Editing a minibinder against a PadR family regulator

The site on this PadR family transcriptional regulator, from a Gemmatimonadota bacterium, posed a mixed chemical problem. Its helices offered tyrosine, leucine, proline and glycine beside polar and charged residues, and a neighbouring loop was rich in arginine. A binder had to cover nonpolar surface while accommodating charges that are costly to remove from water.

Target sequence: MAHKVTRPPGSLTSTADATVSDTSASNPGEAQRSPLRIASVDDARLDSLLPLTPVVFHVLLALARGPAHGYAIAGEVEEVTSGRVRMGPGTLYGSLQRMRDEGLLEEAENPGEEGAHAGRRRYYALTPLGRAALRAEGERLGKAARLVAARLEA

Starting binder, 67 residues: MKKRRFFFRVEKDGEERIVPLEVDEEEVENLKDDFIEQMAYSVASKREGVDPDDLELLGSVVFEVED

A model of the two together, with the target as the first chain:
Amino acid sequence: MAHKVTRPPGSLTSTADATVSDTSASNPGEAQRSPLRIASVDDARLDSLLPLTPVVFHVLLALARGPAHGYAIAGEVEEVTSGRVRMGPGTLYGSLQRMRDEGLLEEAENPGEEGAHAGRRRYYALTPLGRAALRAEGERLGKAARLVAARLEA
Amino acid sequence: MKKRRFFFRVEKDGEERIVPLEVDEEEVENLKDDFIEQMAYSVASKREGVDPDDLELLGSVVFEVED
Repeated sequence: MAHKVTRPPGSLTSTADATVSDTSASNPGEAQRSPLRIASVDDARLDSLLPLTPVVFHVLLALARGPAHGYAIAGEVEEVTSGRVRMGPGTLYGSLQRMRDEGLLEEAENPGEEGAHAGRRRYYALTPLGRAALRAEGERLGKAARLVAARLEA
Repeated sequence: MKKRRFFFRVEKDGEERIVPLEVDEEEVENLKDDFIEQMAYSVASKREGVDPDDLELLGSVVFEVED
């Protein structure tokens, strides 16, 4: 992913030597990107989201592999839970809407090719908050699992 | 109870058909329009076995059905 390096391939009359101070200074977005790390999540906000419901947890988990459209999400949730979590269309899209409104996921453009298959499928992706919530819930569940194992083996 | 019926133009194998899709209005009454449309396209695509690009939502009506 090292891009941002544009080489003019004009080999005809390349005197080349543009003095280049091109890198980071010319990009105001870099200051913006730094705040992204700071503004992503704090612990108090994150604690208010936990525990996640099974539906919310599994939707976030499905999106952890990358953007996906609604039916793909539902299919993976059903597969991963061995059918224990099944969502009808209304429940699925109601959950997606609520999670978007809570800031856990966002609508994404179809990452496919030049628009032709951008179609009428909307893709969803994790936000920084959604990724943090998933990670925190995973840690919470891991602690619970270790405690269960310890107590049942004693 | 109220139902919502969507009408889709479906293109498949060089032919066009108009097909209905019904859902209970309760399933969609709290959804914003863009989510209602996404739900409708996803359900129609699966039911008809076509890519959503081969579908066109023509409109919908809400109607009552007696229990």

All structures and binding effects described here were computed, and none was measured in a laboratory. The binder met the site mainly through its first helix and the flanking loops. Each round applied edits to the working design, the best binder so far, and was compared with it.

Round 1 introduced D34Y/F35Q/V43K, and predicted affinity decreased sharply. Binder Asp34 had formed salt bridges with target Arg100 and Arg122, Phe35 had nestled among target Leu96, Gln97, Arg100 and Tyr124, and Val43 had touched target Pro89. The variant could not be placed reliably. Removing an acid and making nonpolar contacts polar could each have contributed.

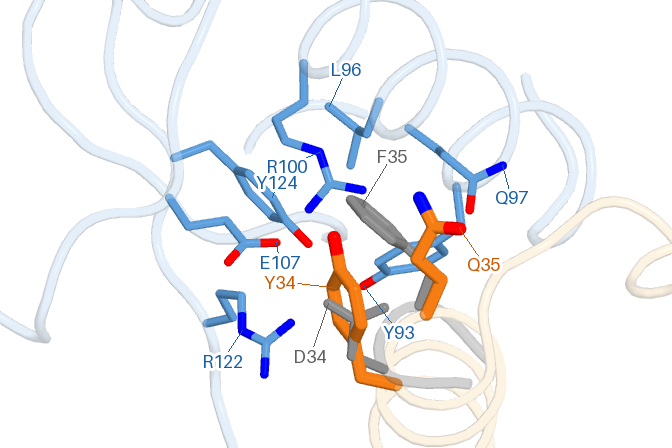
D34Y and F35Q overlaid on the earlier pose near target Arg100, Arg122 and Tyr124, with old side chains gray, new ones orange and target residues blue. These views use one predicted model apiece and draw its polar contacts as dashes; the text follows the consensus of the predictions, so the two can differ.

Round 2, D34E/P52V, was predicted to be neutral. Binder Glu34 kept the salt bridges to target Arg100 and Arg122, suggesting that either acid could serve. Val52 retained proline's contact with target Arg121 but not Arg120, and binder Lys32 lost its salt bridge to target Asp101. The starting binder remained the working design.

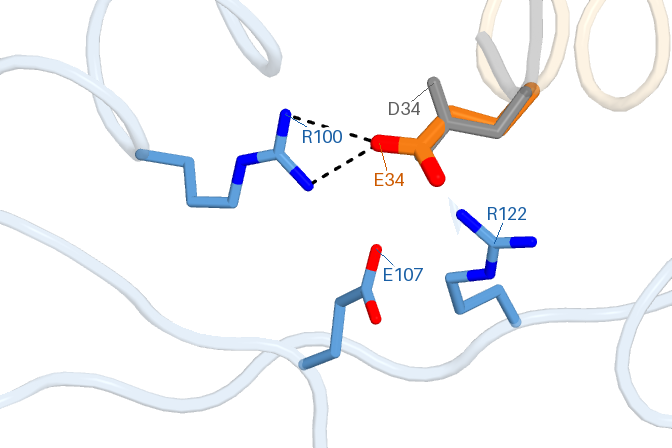
D34E with target Arg100, Glu107 and Arg122.

In round 3, F35D/M39L/V43I was predicted to destabilize the complex severely, leaving no dependable binding geometry. Binder Met39 had rested against target Pro89 and Tyr93. Its replacement and that of Val43 stayed hydrophobic, so exchanging the Phe35 ring for a charge was the likeliest cause, although it was not tested alone.

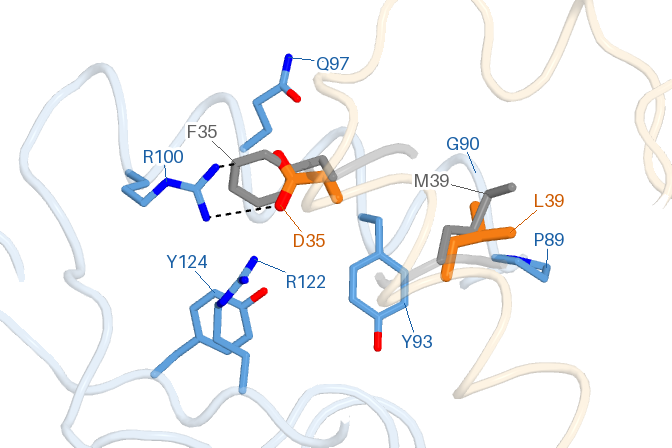
F35D and M39L near target Pro89, Tyr93, Gln97 and Arg100.

Round 4 tried E27M/Y41D, with essentially no change in predicted affinity. Binder Met27 settled against target Gly90, which glutamate had only grazed, while Asp41 gave up most of tyrosine's contact with target Arg120. Binder Gln38 also lost its hydrogen bond to the target Arg122 backbone. Gains and losses may have cancelled, and neither edit was kept.

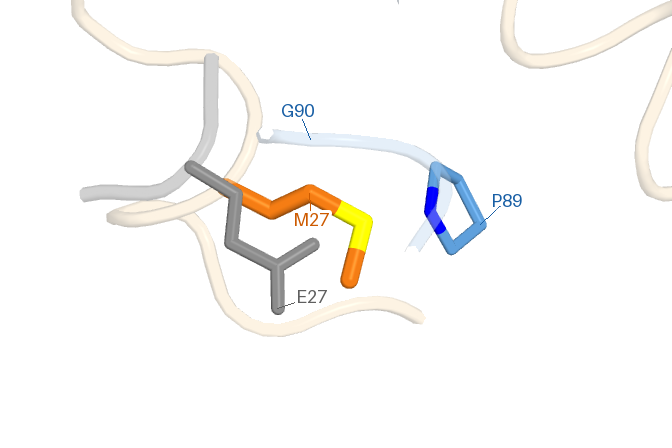
E27M beside target Pro89 and Gly90.

For L31E/M39E in round 5, the predicted effect was strongly negative. Both original binder side chains had covered target Tyr93, with Met39 also reaching Pro89. No trustworthy pose emerged, plausibly because carboxylates would shed water against this patch without finding a compensating charge.

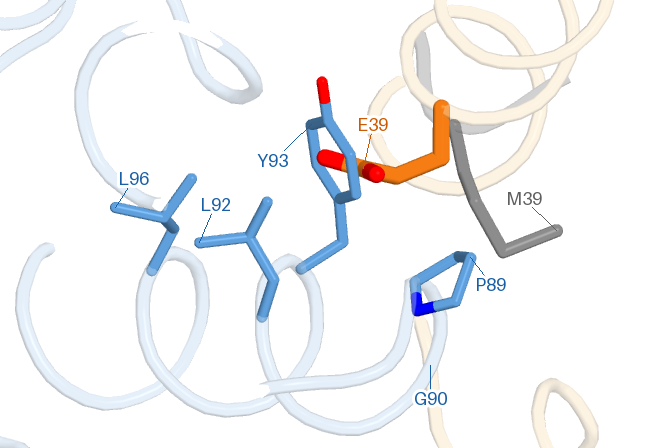
M39E overlaid on the earlier pose near target Pro89, Leu92 and Tyr93.

Round 6 combined D34E/S42Y, and predicted affinity increased. Binder Ser42 had touched and hydrogen-bonded to target Tyr93. Tyr42 gave up that bond but spread across target Tyr71, Ala74, Pro89 and Tyr93. Glu34 kept its salt bridge to target Arg100 but not Arg122. Elsewhere, binder Asp53 paired with target Arg121, while Lys32 lost its pairing with target Asp101. Since D34E had been part of a neutral pair, the ring's broader coverage was the likelier source of the gain. Both edits entered the working design.

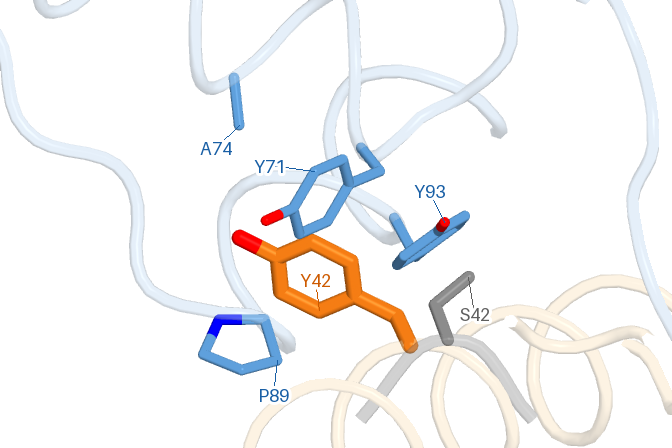
S42Y among target Tyr71, Ala74, Pro89 and Tyr93.

Round 7 made the single edit M39F, which was predicted to be beneficial. Where methionine had met target Pro89 and Tyr93, phenylalanine lay against Pro89 and Gly90, and binder Phe35 now reached target Tyr93. Glycine leaves the helix backbone exposed, and a flat ring probably fitted that shallow surface well. The edit was carried forward.

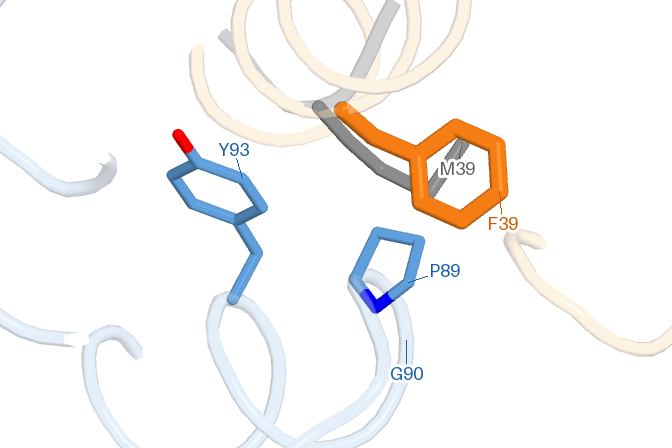
M39F with target Pro89, Gly90 and Tyr93.

The edits of round 8, E25L/I36R/V61E, were together predicted to be helpful. None of these binder positions, in a loop, the first helix and the third strand respectively, held a lasting contact with the target before or after. The contacts therefore did not explain the gain, though an effect on the binder's own fold was possible. All three joined the working design.

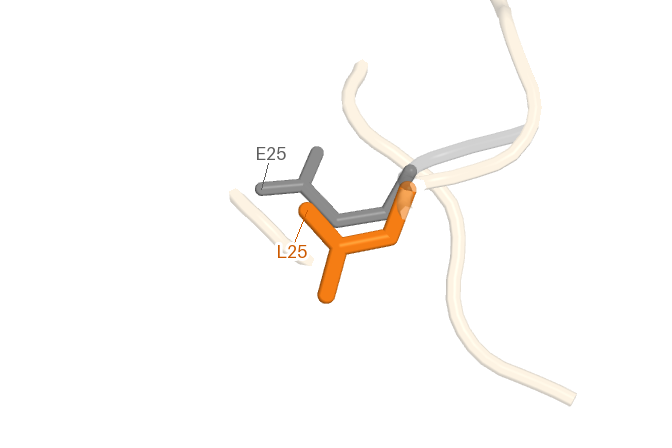
E25L on the binder, with no target residue near enough to draw.

Round 9, N30D/F39L, was predicted to be harmful. Binder Asp30 preserved the backbone hydrogen bond to target Gln97. Phe39 by now covered target Pro89, Gly90 and Tyr93, whereas leucine missed Gly90. Binder Tyr41 gained a backbone hydrogen bond to target Tyr71, but Lys46 lost contact with that residue. The result fitted a preference for a ring at 39, without excluding a cost from N30D.

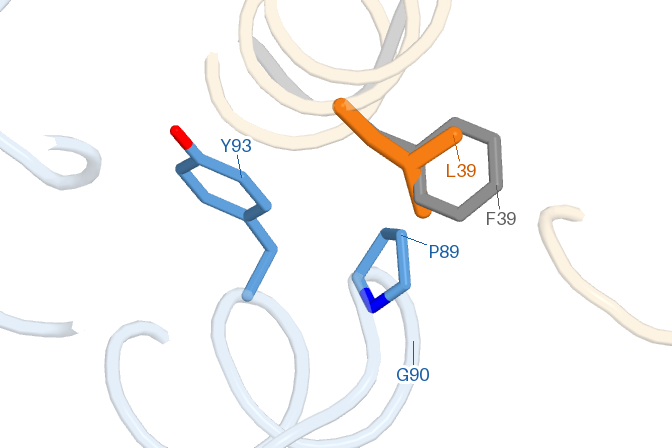
F39L with target Pro89, Gly90 and Tyr93.

In round 10, F63I left predicted affinity about the same. Neither side chain at this position in the binder's third strand engaged the target consistently. Binder Asp53 came near the like-charged target Glu113, with no evident penalty. The edit was not kept.

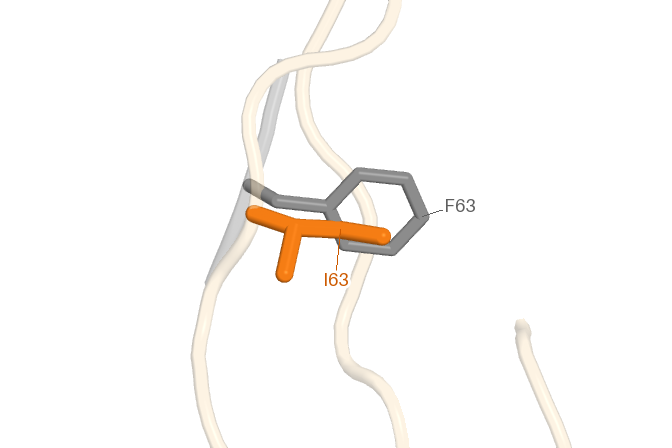
F63I on the binder, with no target residue within drawing range.

Round 11 brought F35L/Y42V/L55D, predicted to be highly deleterious. Binder Phe35 had contacted target Tyr93, Leu96, Gln97, Arg100 and Tyr124. Tyr42 now spanned target Tyr71, Pro89, Leu92 and Tyr93, and the Leu55 backbone had bonded to target Arg120. The variant had no reliable pose. Smaller aliphatic groups may have underfilled the space left by the rings, but the new charge at 55 was another candidate.

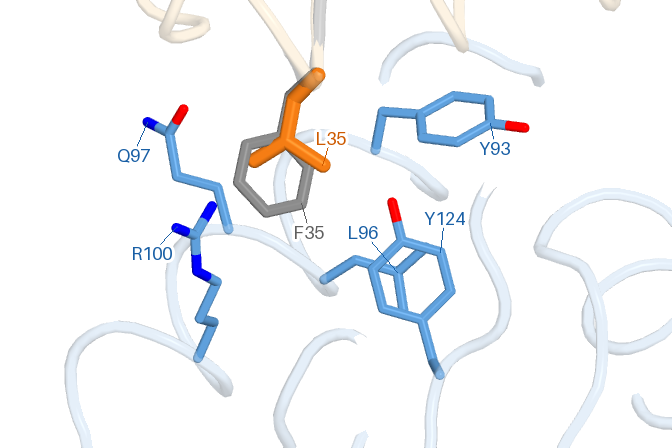
F35L among target Tyr93, Leu96, Gln97, Arg100 and Tyr124.

With K32D/F35D/F39L in round 12, predicted affinity fell steeply. Binder Lys32 had bonded to target Gln97 through its backbone and was again paired with Asp101, though close to the like charge of Arg100. Asp32 and Asp35 both formed salt bridges with target Arg100 and Arg122, and Asp35 hydrogen-bonded to Tyr124. However, position 35 lost target Leu96 and Gln97, Leu39 missed Gly90, and binder Glu34 switched its salt bridge from Arg100 to Arg122. New ion pairs apparently could not repay the lost aromatic coverage and other contacts.

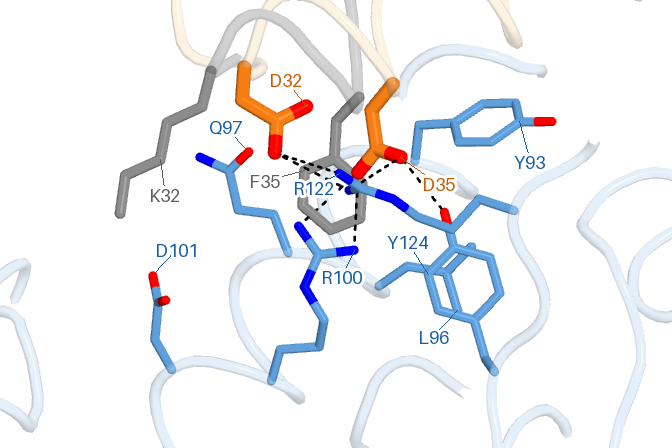
F35D and K32D near target Gln97, Arg100, Asp101 and Arg122.

Round 13 tested Y42I alone, and it was predicted to destabilize the complex greatly. Binder Ile42 still touched target Tyr71 and Tyr93 but no longer reached Pro89 or Leu92, and binder Phe39 lost its contact with Tyr93. Hydrophobicity alone seemed insufficient here, with the reach and flat shape of tyrosine probably mattering.

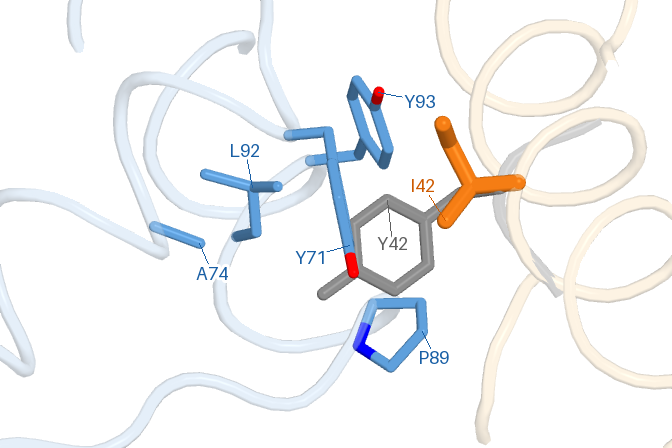
Y42I with target Tyr71, Ala74, Pro89, Leu92 and Tyr93.

For round 14, the edit was Q38T and the predicted effect was strongly negative. Binder Gln38 had lain along target Tyr93, Arg121 and Arg122, hydrogen-bonding to the backbones of Gly119 and Arg122. Threonine kept Tyr93 and the Gly119 bond and made a different bond to Arg122, but lost the snug contact with both arginines. New polar contacts, including a salt bridge from binder Glu37 to target Arg122, did not compensate. Glutamine's length probably let it fit the loop while presenting its amide to the backbone.

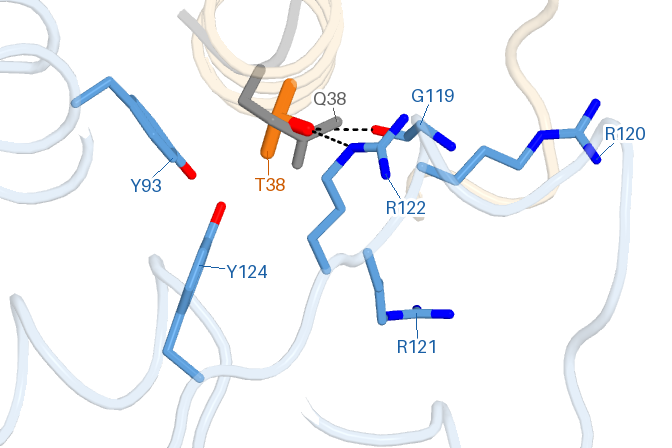
Q38T near target Tyr93, Gly119, Arg121 and Arg122.

Round 15 paired F35Q/K46R and was predicted to be very harmful, with no credible pose. Binder Lys46 had leaned against target Tyr71, and arginine preserved its charge and long chain. Suspicion thus fell mainly on losing the Phe35 ring beside target Leu96 and Tyr124, though the edits were not separated.

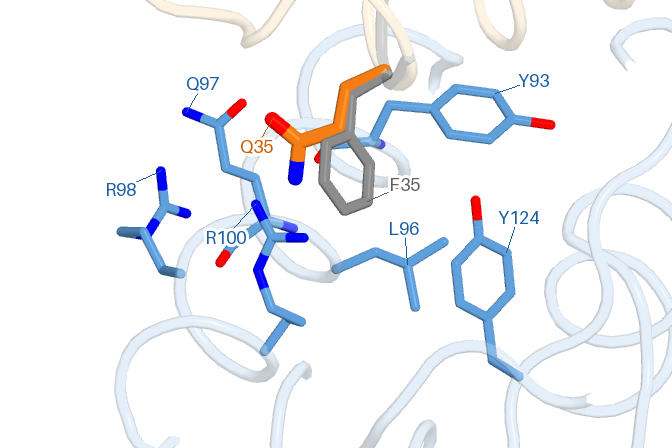
F35Q overlaid on the earlier pose near target Tyr93, Leu96, Arg100 and Tyr124.

In round 16, F35M/F39A/Y42L caused a large decrease in predicted affinity. These binder rings had jointly covered the target from Tyr71 and Pro89 across Tyr93 to Tyr124. The replacements were all nonpolar, yet no convincing complex was modelled, again suggesting that size and shape counted.

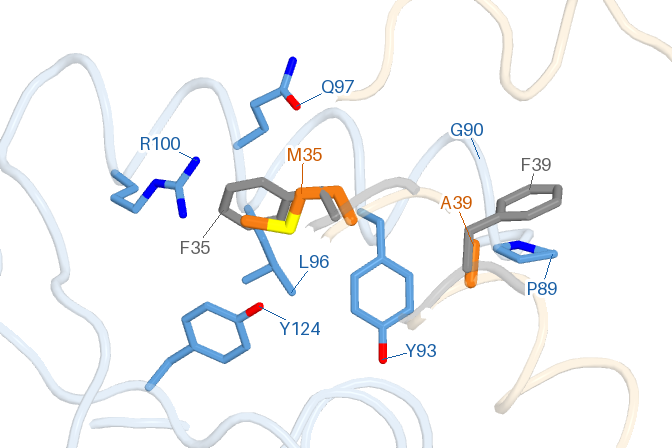
F35M and F39A near target Pro89, Gly90, Tyr93, Leu96 and Tyr124.

Round 17, L31F/Q38I/D53G, was predicted to be severely deleterious, and its placement was uncertain. Binder Leu31 had touched target Tyr93, while Asp53 had met target His117 and bonded through its backbone to Arg120. Isoleucine could not reproduce the side-chain hydrogen bonds of Gln38, but crowding at 31 or a looser loop at 53 might also have contributed.

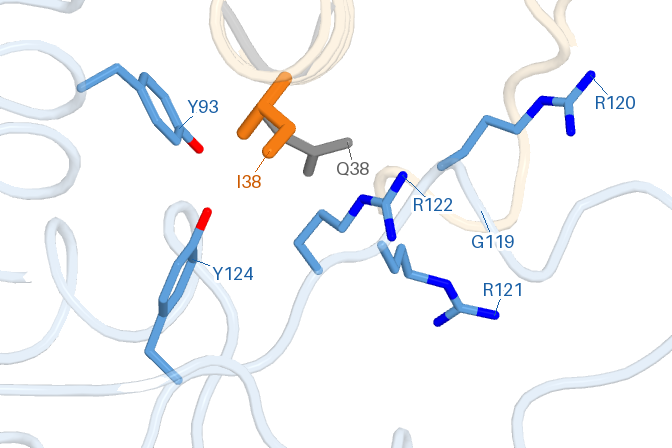
Q38I near target Tyr93, Gly119, Arg121 and Arg122.

Round 18 introduced L55Q, which was predicted to destabilize the complex strongly and gave no dependable pose. Binder Leu55, in the third strand, had engaged target Arg120 only through a backbone hydrogen bond, which glutamine could also make. The contacts did not explain the loss. Leucine may have supported the binder's fold and so positioned that backbone.

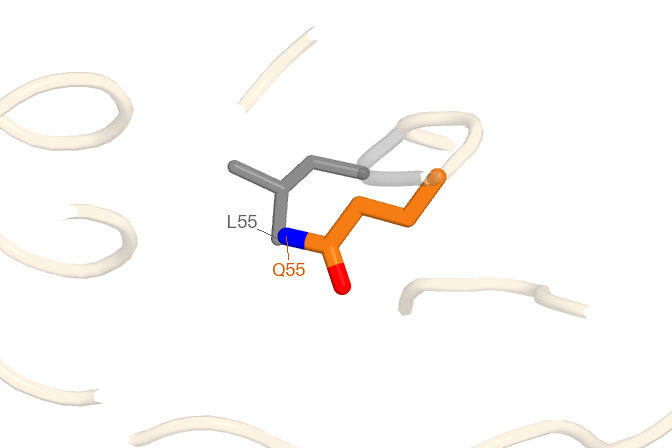
L55Q overlaid on the earlier pose, with no target residue near enough to draw.

The best design overall was the working design from round 8, carrying E25L/D34E/I36R/M39F/S42Y/V61E. Its predicted affinity was far greater than that of the starting binder, and its interface was modelled with confidence.

Final binder: MKKRRFFFRVEKDGEERIVPLEVDLEEVENLKDEFREQFAYYVASKREGVDPDDLELLGSEVFEVED

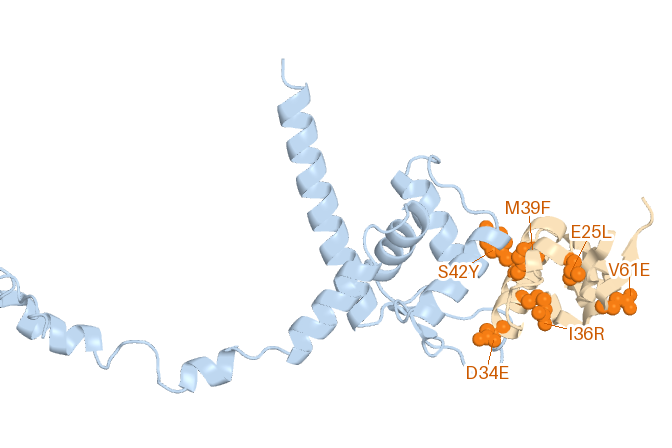
The final complex, with the target pale blue, the binder pale orange and side chains that differ from the start as orange spheres.

The predictions favored a row of aromatic side chains on the binder helix: Phe35 against target Leu96, Gln97, Arg100 and Tyr124, Phe39 over Pro89 and Gly90, and Tyr42 between Tyr71, Pro89 and Leu92, all adjoining Tyr93. Single edits supported the rings at 39 and 42, whereas Phe35 was only ever changed alongside other residues. At binder position 38, the predictions favored glutamine's long reach to the target loop backbone, and at 55 they favored keeping leucine. Either acid appeared acceptable at 34, facing target Arg100, and the best design kept nonpolar Leu31 and Val43 beside the rings. The changes to avoid, on this computed evidence, were shrinking the rings, shortening Gln38, making position 55 polar, and trading nonpolar coverage for charges, even when these formed new salt bridges.